Researcher: What surface does the binder cover on this target, an ATP-binding protein from Actinomycetes?

Modeller: A mostly helical face, mixing nonpolar side chains with charged ones. The structures and the effects on binding are all computed, with an interface score standing in for experiment.

Researcher: The target sequence is: MTPQAAQAAVDSACRRLRLPTVRAVIDEAVKVAEREQLTSHGFLAELLLAECDDRDRRSTLRRVAAAGFPRQKWLGDFDF

The starting minibinder, our initial parent sequence, is: MSAQQALLRLIAEQLRRRVERAGKSPFFAMMFRRLLKEVLRVTDDPEQAERARRILRLAERAEATRDPEEKERLLREMKREVEELVELVARA

In silico complex, binder last:
Amino acid sequence: MTPQAAQAAVDSACRRLRLPTVRAVIDEAVKVAEREQLTSHGFLAELLLAECDDRDRRSTLRRVAAAGFPRQKWLGDFDF
Amino acid sequence: MSAQQALLRLIAEQLRRRVERAGKSPFFAMMFRRLLKEVLRVTDDPEQAERARRILRLAERAEATRDPEEKERLLREMKREVEELVELVARA
């Protein structure tokens, strides 16, 4: 698989699997992994843990919105 | 309390809990910077925005430096500045 085909496959899979954090950061994350010489498991673990961490933040935002606060001003990037 | 205030307090608390990890993991450093950008997107308070920009500059310098003593100093300053941001948001 070429690097370009891999990039496209990751982007498509992240949309289908609902991994918006991975999708947004993957290009920078690859550069970090190369610079820091991460193992394949280390790279994957850090990436998935970052998604988990950000999901917790998004879950809290969803609970705040469900409590009936005005959503339009602060939900521009977090629409449910 | 407004939804904006609730969100800012949540983000500031997450920054406080995570600043130590951001100094030890490049991926969490990246996530930490993204949280700071969320403060900048959400806040309409100039003092909060300036504090967030200052922390972001410190984080970028801490990620870039190859000097361990400079990195440790920048991380200590980041922790202090994050506590100030938590206090600013709590007072709002």

What does Arg18→Tyr + Glu38→Asp do, in the binder's first and second helices?

Modeller: The start has no reliable placement on the target, so its residues have no assignable partners. This variant ranks about level and is equally unsettled, so the parent sequence stays.

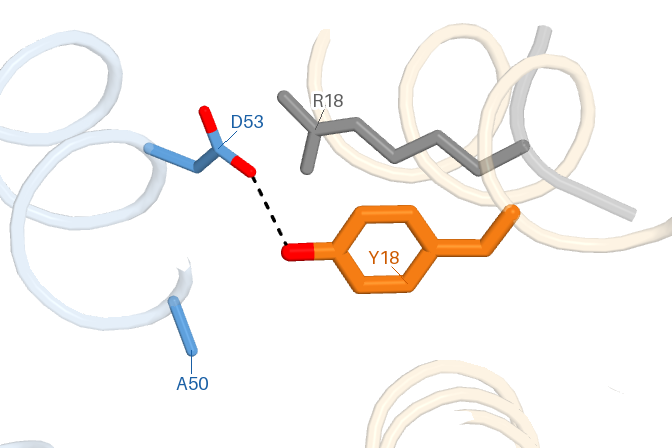
Arg18→Tyr near target Ala50 and Asp53, with the old side chain gray, the new one orange and target residues blue. Dashes in these pictures mark polar contacts in a single prediction; only those that persist from model to model count as bonds in the text.

Researcher: And Ser25→Asn + Arg34→Tyr, in the loop between those helices and in the second helix?

Modeller: It ranks lower. With neither design docking convincingly, there are no contacts to explain why.

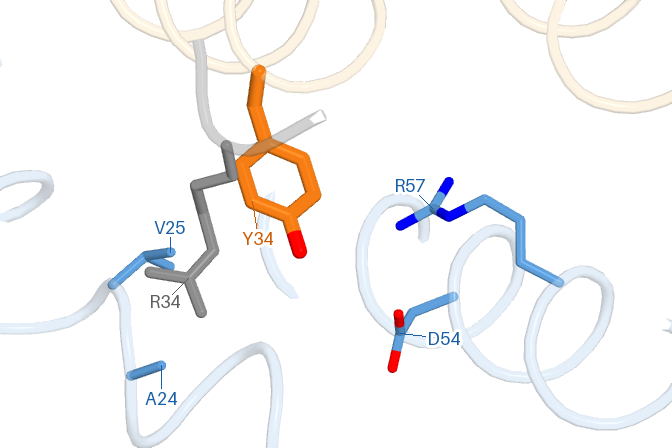
Arg34→Tyr with target Ala24, Val25, Asp54 and Arg57.

Researcher: What about Met1→Phe + Arg18→Glu + Ser25→Glu + Leu35→Tyr?

Modeller: The score is essentially unchanged, and the parent sequence stays. Phe1 rests on target Phe69, and Tyr35 grazes target Asp54 and Arg57. However, Glu18 lies near target Asp53 and Glu25 near target Glu46, so repulsion may cancel any benefit from packing.

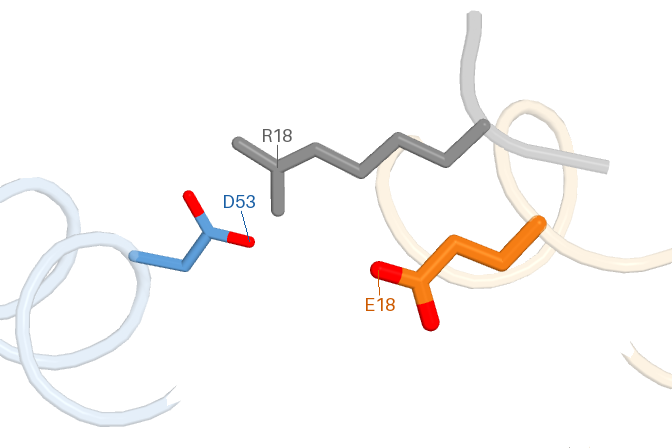
Arg18→Glu beside target Asp53.

Researcher: Glu38→Ser + Asp44→Glu removes one acid and lengthens another, in a loop.

Modeller: That is a predicted loss. The binder still finds no dependable position, leaving the cause unclear.

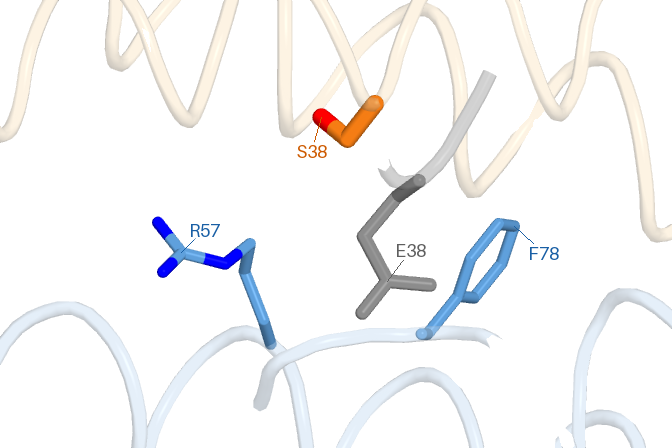
Glu38→Ser with target Arg57 and Phe78.

Researcher: How does Arg18→Pro + Arg21→Lys + Phe27→Met + Arg34→His fare?

Modeller: It is inferior by the score, again without trustworthy contacts. Proline could disrupt the first helix, but no single mutation can be blamed.

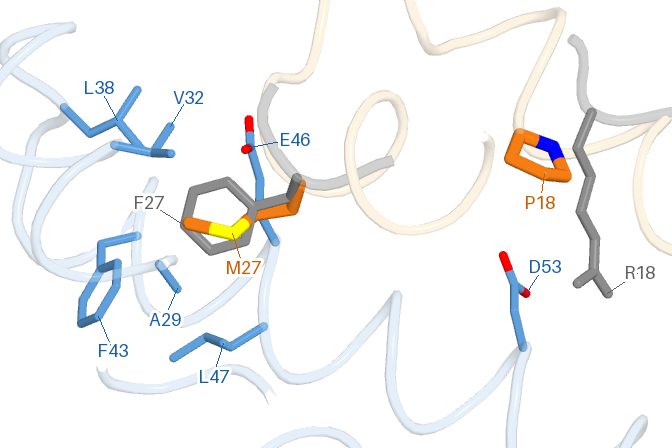
Phe27→Met and Arg18→Pro with target residues including Val32, Phe43, Glu46 and Asp53.

Researcher: Take Ser25→Met + Phe27→Val + Phe28→Met + Met31→Tyr, around the start of the second helix.

Modeller: The modelled interface improves, and this becomes the parent sequence. The binder now has a defined placement: Val27 lies against target Leu38 and Glu46, and Tyr31 against target Ala50. Met28 only brushes target Glu46, and Met25 has no consistent partner. Smaller side chains at 27 and 28 may let the helix approach, though the credit is shared.

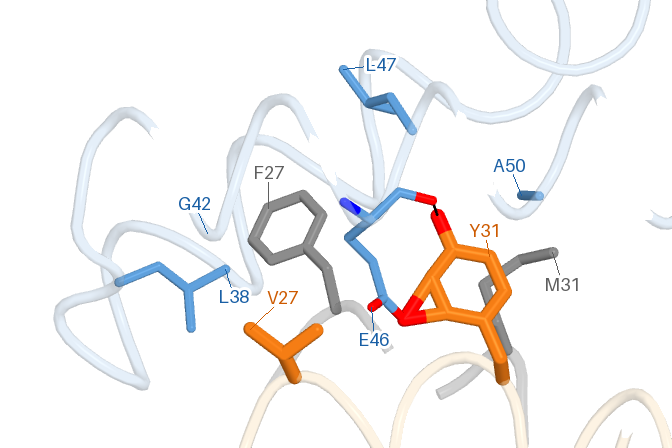
Phe27→Val and Met31→Tyr near target Leu38, Glu46 and Ala50, with the old binder superimposed on the new pose.

Researcher: Val27→Phe + Tyr31→Met restores two original residues, replacing those on target Leu38, Glu46 and Ala50.

Modeller: Predicted affinity rises sharply, making this the parent sequence. The binder shifts, Met31 settles against target Glu46, Leu47 and Ala50, and Met28 gains target Ala29 and Val32. Phe27 hardly reaches target Leu38, so flexible Met31 is the likelier contributor. Only Met25 and Met28 now differ from the start, so together they account for the advance over it.

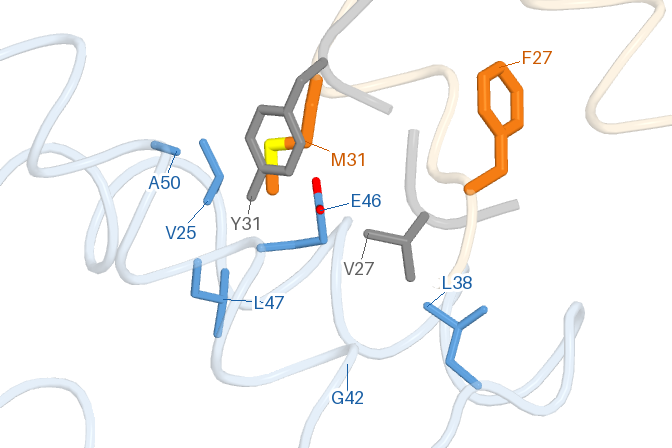
Tyr31→Met and Val27→Phe with target Leu38, Glu46, Leu47 and Ala50.

Researcher: What of Phe27→Val + Met31→Tyr + Arg33→Glu + Glu47→Ala? Besides the contacts at 27 and 31, Arg33 forms a salt bridge with target Glu28, while the binder's Glu47, in its third helix, has no regular partner.

Modeller: The modelled interface deteriorates badly. Val27 meets target Ala29, Val32 and Glu46, and Tyr31 meets target Thr21, Val25 and Ala50, but neither Glu33 nor Ala47 engages. The salt bridge goes, as does some packing by the binder's Met28, Met30 and Arg34. Tyrosine's bulk and the charge reversal are both plausible causes.

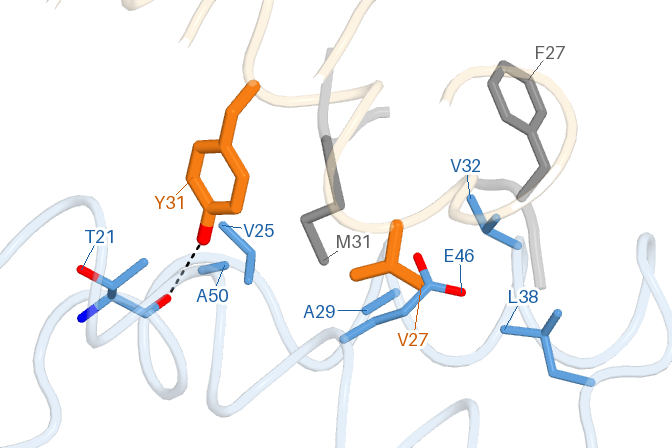
Met31→Tyr and Phe27→Val with target Thr21, Val25, Ala29, Val32, Glu46 and Ala50.

Researcher: What happens with Arg18→Asn alone? The arginine pairs with target Glu46 and Asp53.

Modeller: A large predicted loss follows, and the docking becomes uncertain. This arrangement apparently relies on a long, positive side chain bridging both acids, which short, neutral asparagine cannot do.

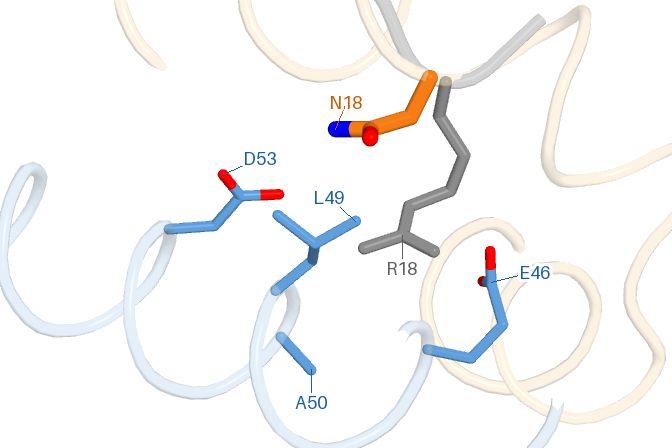
Arg18→Asn near target Glu46 and Asp53, with the variant superimposed on the earlier pose.

Researcher: And Met25→Phe, where the loop methionine skims target Ala45, Glu46 and Leu49?

Modeller: It ranks lower. Phe25 only skims target Gly42 and Glu46, although Arg18 gains a hydrogen bond to that glutamate's backbone. The rigid ring seems to add bulk without useful packing.

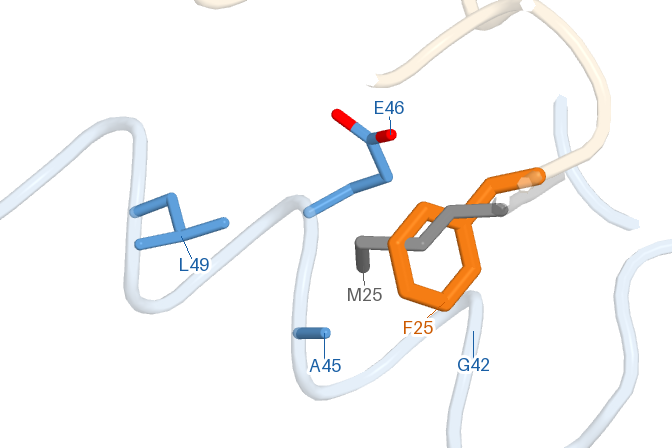
Met25→Phe with target Gly42, Ala45, Glu46 and Leu49.

Researcher: Consider Arg18→Asn + Met30→Leu + Met31→Tyr + Arg33→Met. The arginines make their salt bridges, Met30 covers target Glu28, Ala29 and Val32, and Met31 covers target Glu46, Leu47 and Ala50.

Modeller: Predicted affinity falls steeply, and no clear binding arrangement survives. Asn18 alone does that to this parent sequence, so we learn little about the other mutations.

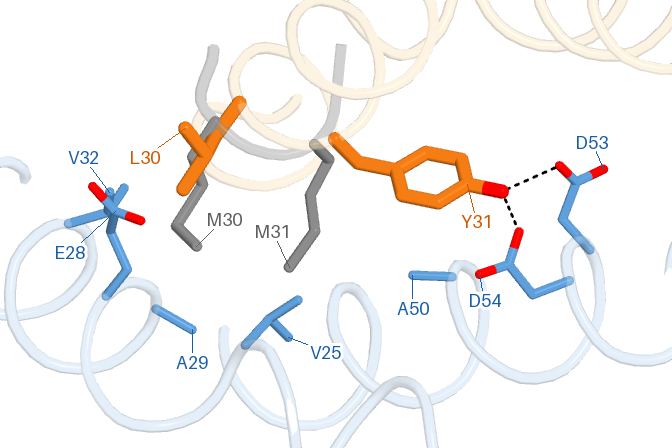
Met31→Tyr and Met30→Leu with target Val25, Glu28, Ala29, Val32 and Ala50.

Researcher: What about Ser2→Met + Met28→Trp? Ser2 grazes target Val64, and Met28 sits against target Ala29, Val32, Leu38 and Glu46.

Modeller: The variant is far inferior by the score. Met2 still only grazes, Trp28 makes no lasting contact, and Met30 loses target Val32. New salt bridges from Arg17 and Arg21 to target Asp53 and Glu46 do not compensate. Tryptophan is probably too large for methionine's space.

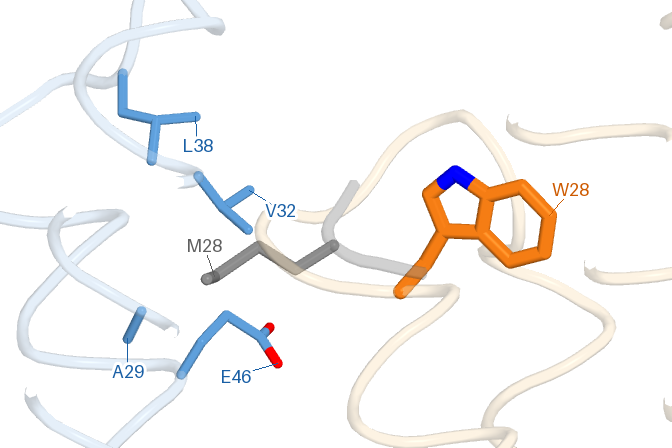
Met28→Trp with target Ala29, Val32, Leu38 and Glu46.

Researcher: And Ala3→Ser + Pro26→Met? Ala3 lightly touches target Leu61 and Val64, while Pro26 rests on target Leu38 and Gly42.

Modeller: It ranks much lower, with no reliable placement. Proline may both shape the start of the second helix and fit snugly against the target, but its role is not separated from that of Ala3.

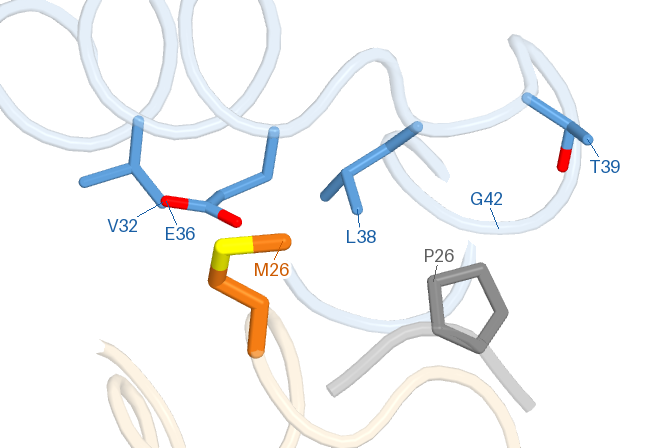
Pro26→Met near target Glu36, Leu38 and Gly42, with the variant superimposed on the earlier pose.

Researcher: How about Ala6→Val + Phe27→Val? Ala6, in the first helix, just reaches target Thr60 and Val64, and Phe27 just reaches target Leu38.

Modeller: This gives a predicted gain and becomes the parent sequence. The binder shifts again. Val6 presses on target Val64, while Val27 nestles against target Ala29, Phe43 and Glu46, with a backbone hydrogen bond to that glutamate. Leu7 and Leu10 exchange earlier contacts for target Phe78 and Leu61, respectively. Either valine could be responsible, but Val27 clearly can work alongside Met31, which adds to the suspicion about Tyr31.

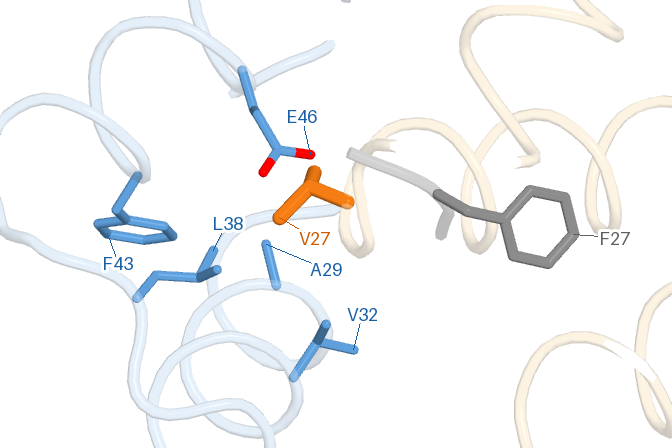
Phe27→Val near target Ala29, Phe43 and Glu46, with the old binder superimposed on the new pose.

Researcher: What does Leu7→Glu + Met28→Leu do? Leu7 touches target Leu61 and Phe78. Met28 now covers target Glu46, Leu49 and Ala50, and makes a backbone hydrogen bond to Glu46.

Modeller: The modelled interface deteriorates greatly as the binder moves. Glu7 keeps target Leu61 and pairs with target Arg57, but loses Phe78. Leu28 retains only a faint touch on target Glu46. Branched leucine may fit poorly where slender methionine fits, and a charge beside nonpolar surface may also be costly.

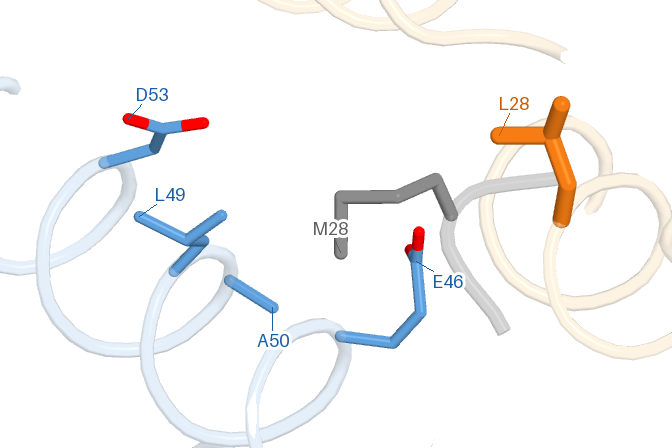
Met28→Leu with target Glu46, Leu49, Ala50 and Asp53.

Researcher: And Arg18→Asn on this parent sequence? Here the arginine lies against target Asp53, hydrogen bonds to its backbone, pairs with target Asp54 and sits near target Arg57.

Modeller: Predicted affinity rises, and the mutation is carried forward. Asn18 hydrogen bonds to target Asp53, Gln14 gains target Asp53 and Asp54, and Ile11 meets target Arg57, though Leu7 loses target Phe78. After the shift, arginine no longer bridges to target Glu46 and faces a like charge, which probably explains why the same mutation has the opposite effect.

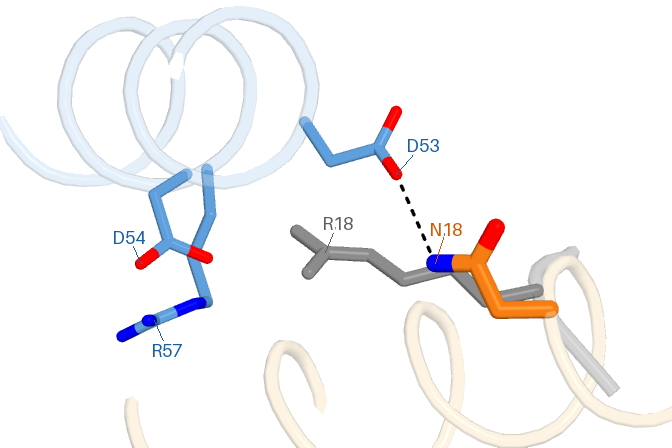
Arg18→Asn with target Asp53, Asp54 and Arg57.

Researcher: What about Leu10→Val + Met28→Lys? Leu10 spans target Arg57, Thr60 and Leu61, and Met28 lies on target Glu46 and Ala50.

Modeller: That variant is inferior by the score. Val10 no longer reaches target Thr60. Lys28 keeps the backbone hydrogen bond and pairs with target Asp53, but gives up methionine's packing, and Asn18 loses its bond to that aspartate. The new salt bridge seems a poor trade for close fit.

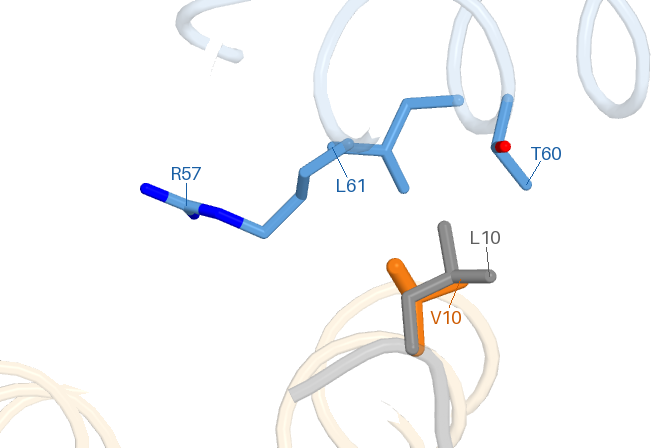
Leu10→Val with target Arg57, Thr60 and Leu61.

Researcher: And Leu10→Gln + Val27→Ile, changing that same leucine and the valine on target Ala29, Phe43 and Glu46?

Modeller: It ranks lower. Gln10 keeps leucine's partners and Ile27 adds target Val32 and Leu38, but Ile11 loses target Arg57 and Met28 stops packing against target Glu46. Partly burying a polar amide may be costly, or isoleucine may nudge its neighbours away.

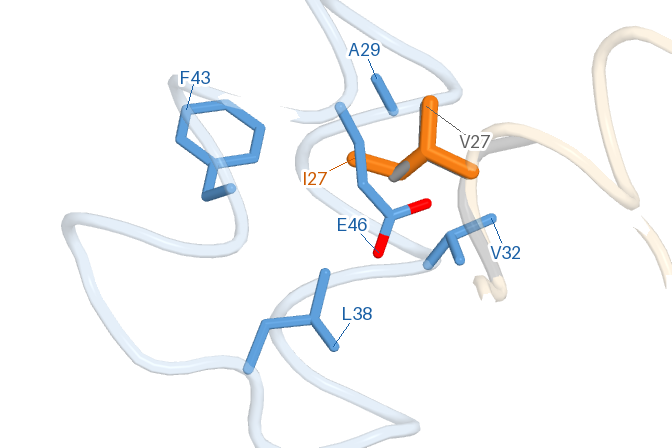
Val27→Ile with target Ala29, Val32, Leu38, Phe43 and Glu46.

Researcher: Which design comes out best overall?

Modeller: The one carrying Ala6→Val + Arg18→Asn + Ser25→Met + Phe27→Val + Phe28→Met, which ranks far above the start and has a confidently predicted interface.

Its sequence is: MSAQQVLLRLIAEQLRRNVERAGKMPVMAMMFRRLLKEVLRVTDDPEQAERARRILRLAERAEATRDPEEKERLLREMKREVEELVELVARA

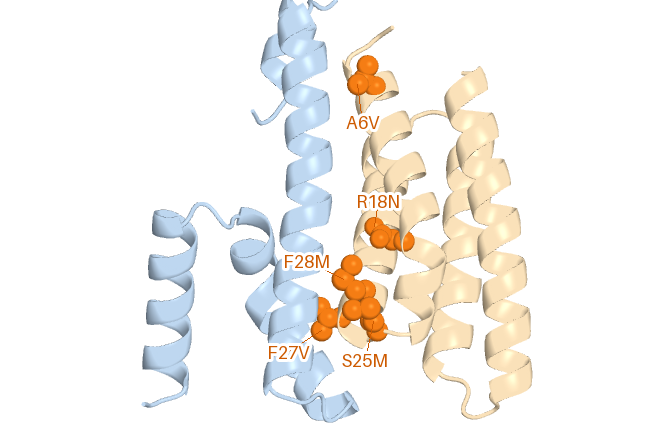
The whole final complex, with the target pale blue, the binder pale orange and side chains that differ from the start as orange spheres.

Researcher: So what does this target want from a binder?

Modeller: The predictions favor two nonpolar patches with polar contacts between them. On the first helix, Val6 and Leu10 cover target Leu61, reaching Val64 and Thr60 respectively, while Ile11 meets target Arg57. Gln14, Asn18 and Arg21 engage the target's Asp53, Asp54 and Arg57 cluster. Position 18 depends on placement: arginine when it bridges target Glu46 and Asp53, asparagine when it lies near target Arg57.

Around the second helix, they favor Pro26 against target Glu36 and Leu38, compact Val27 by target Ala29 and Phe43, and backbone hydrogen bonds from 27 and 28 to target Glu46. Flexible methionines at 25, 28, 30 and 31 follow the surface across target Val25, Val32, Glu46 and Ala50, and Arg34 pairs with target Glu28.

They disfavor phenylalanine at 25 and, less certainly because these mutations come in combinations, aromatic residues at 28 or 31, leucine or lysine at 28, shorter or polar residues at 10, and replacing Pro26. Extra contacts or salt bridges appear to be worth little if they disturb the packing around them.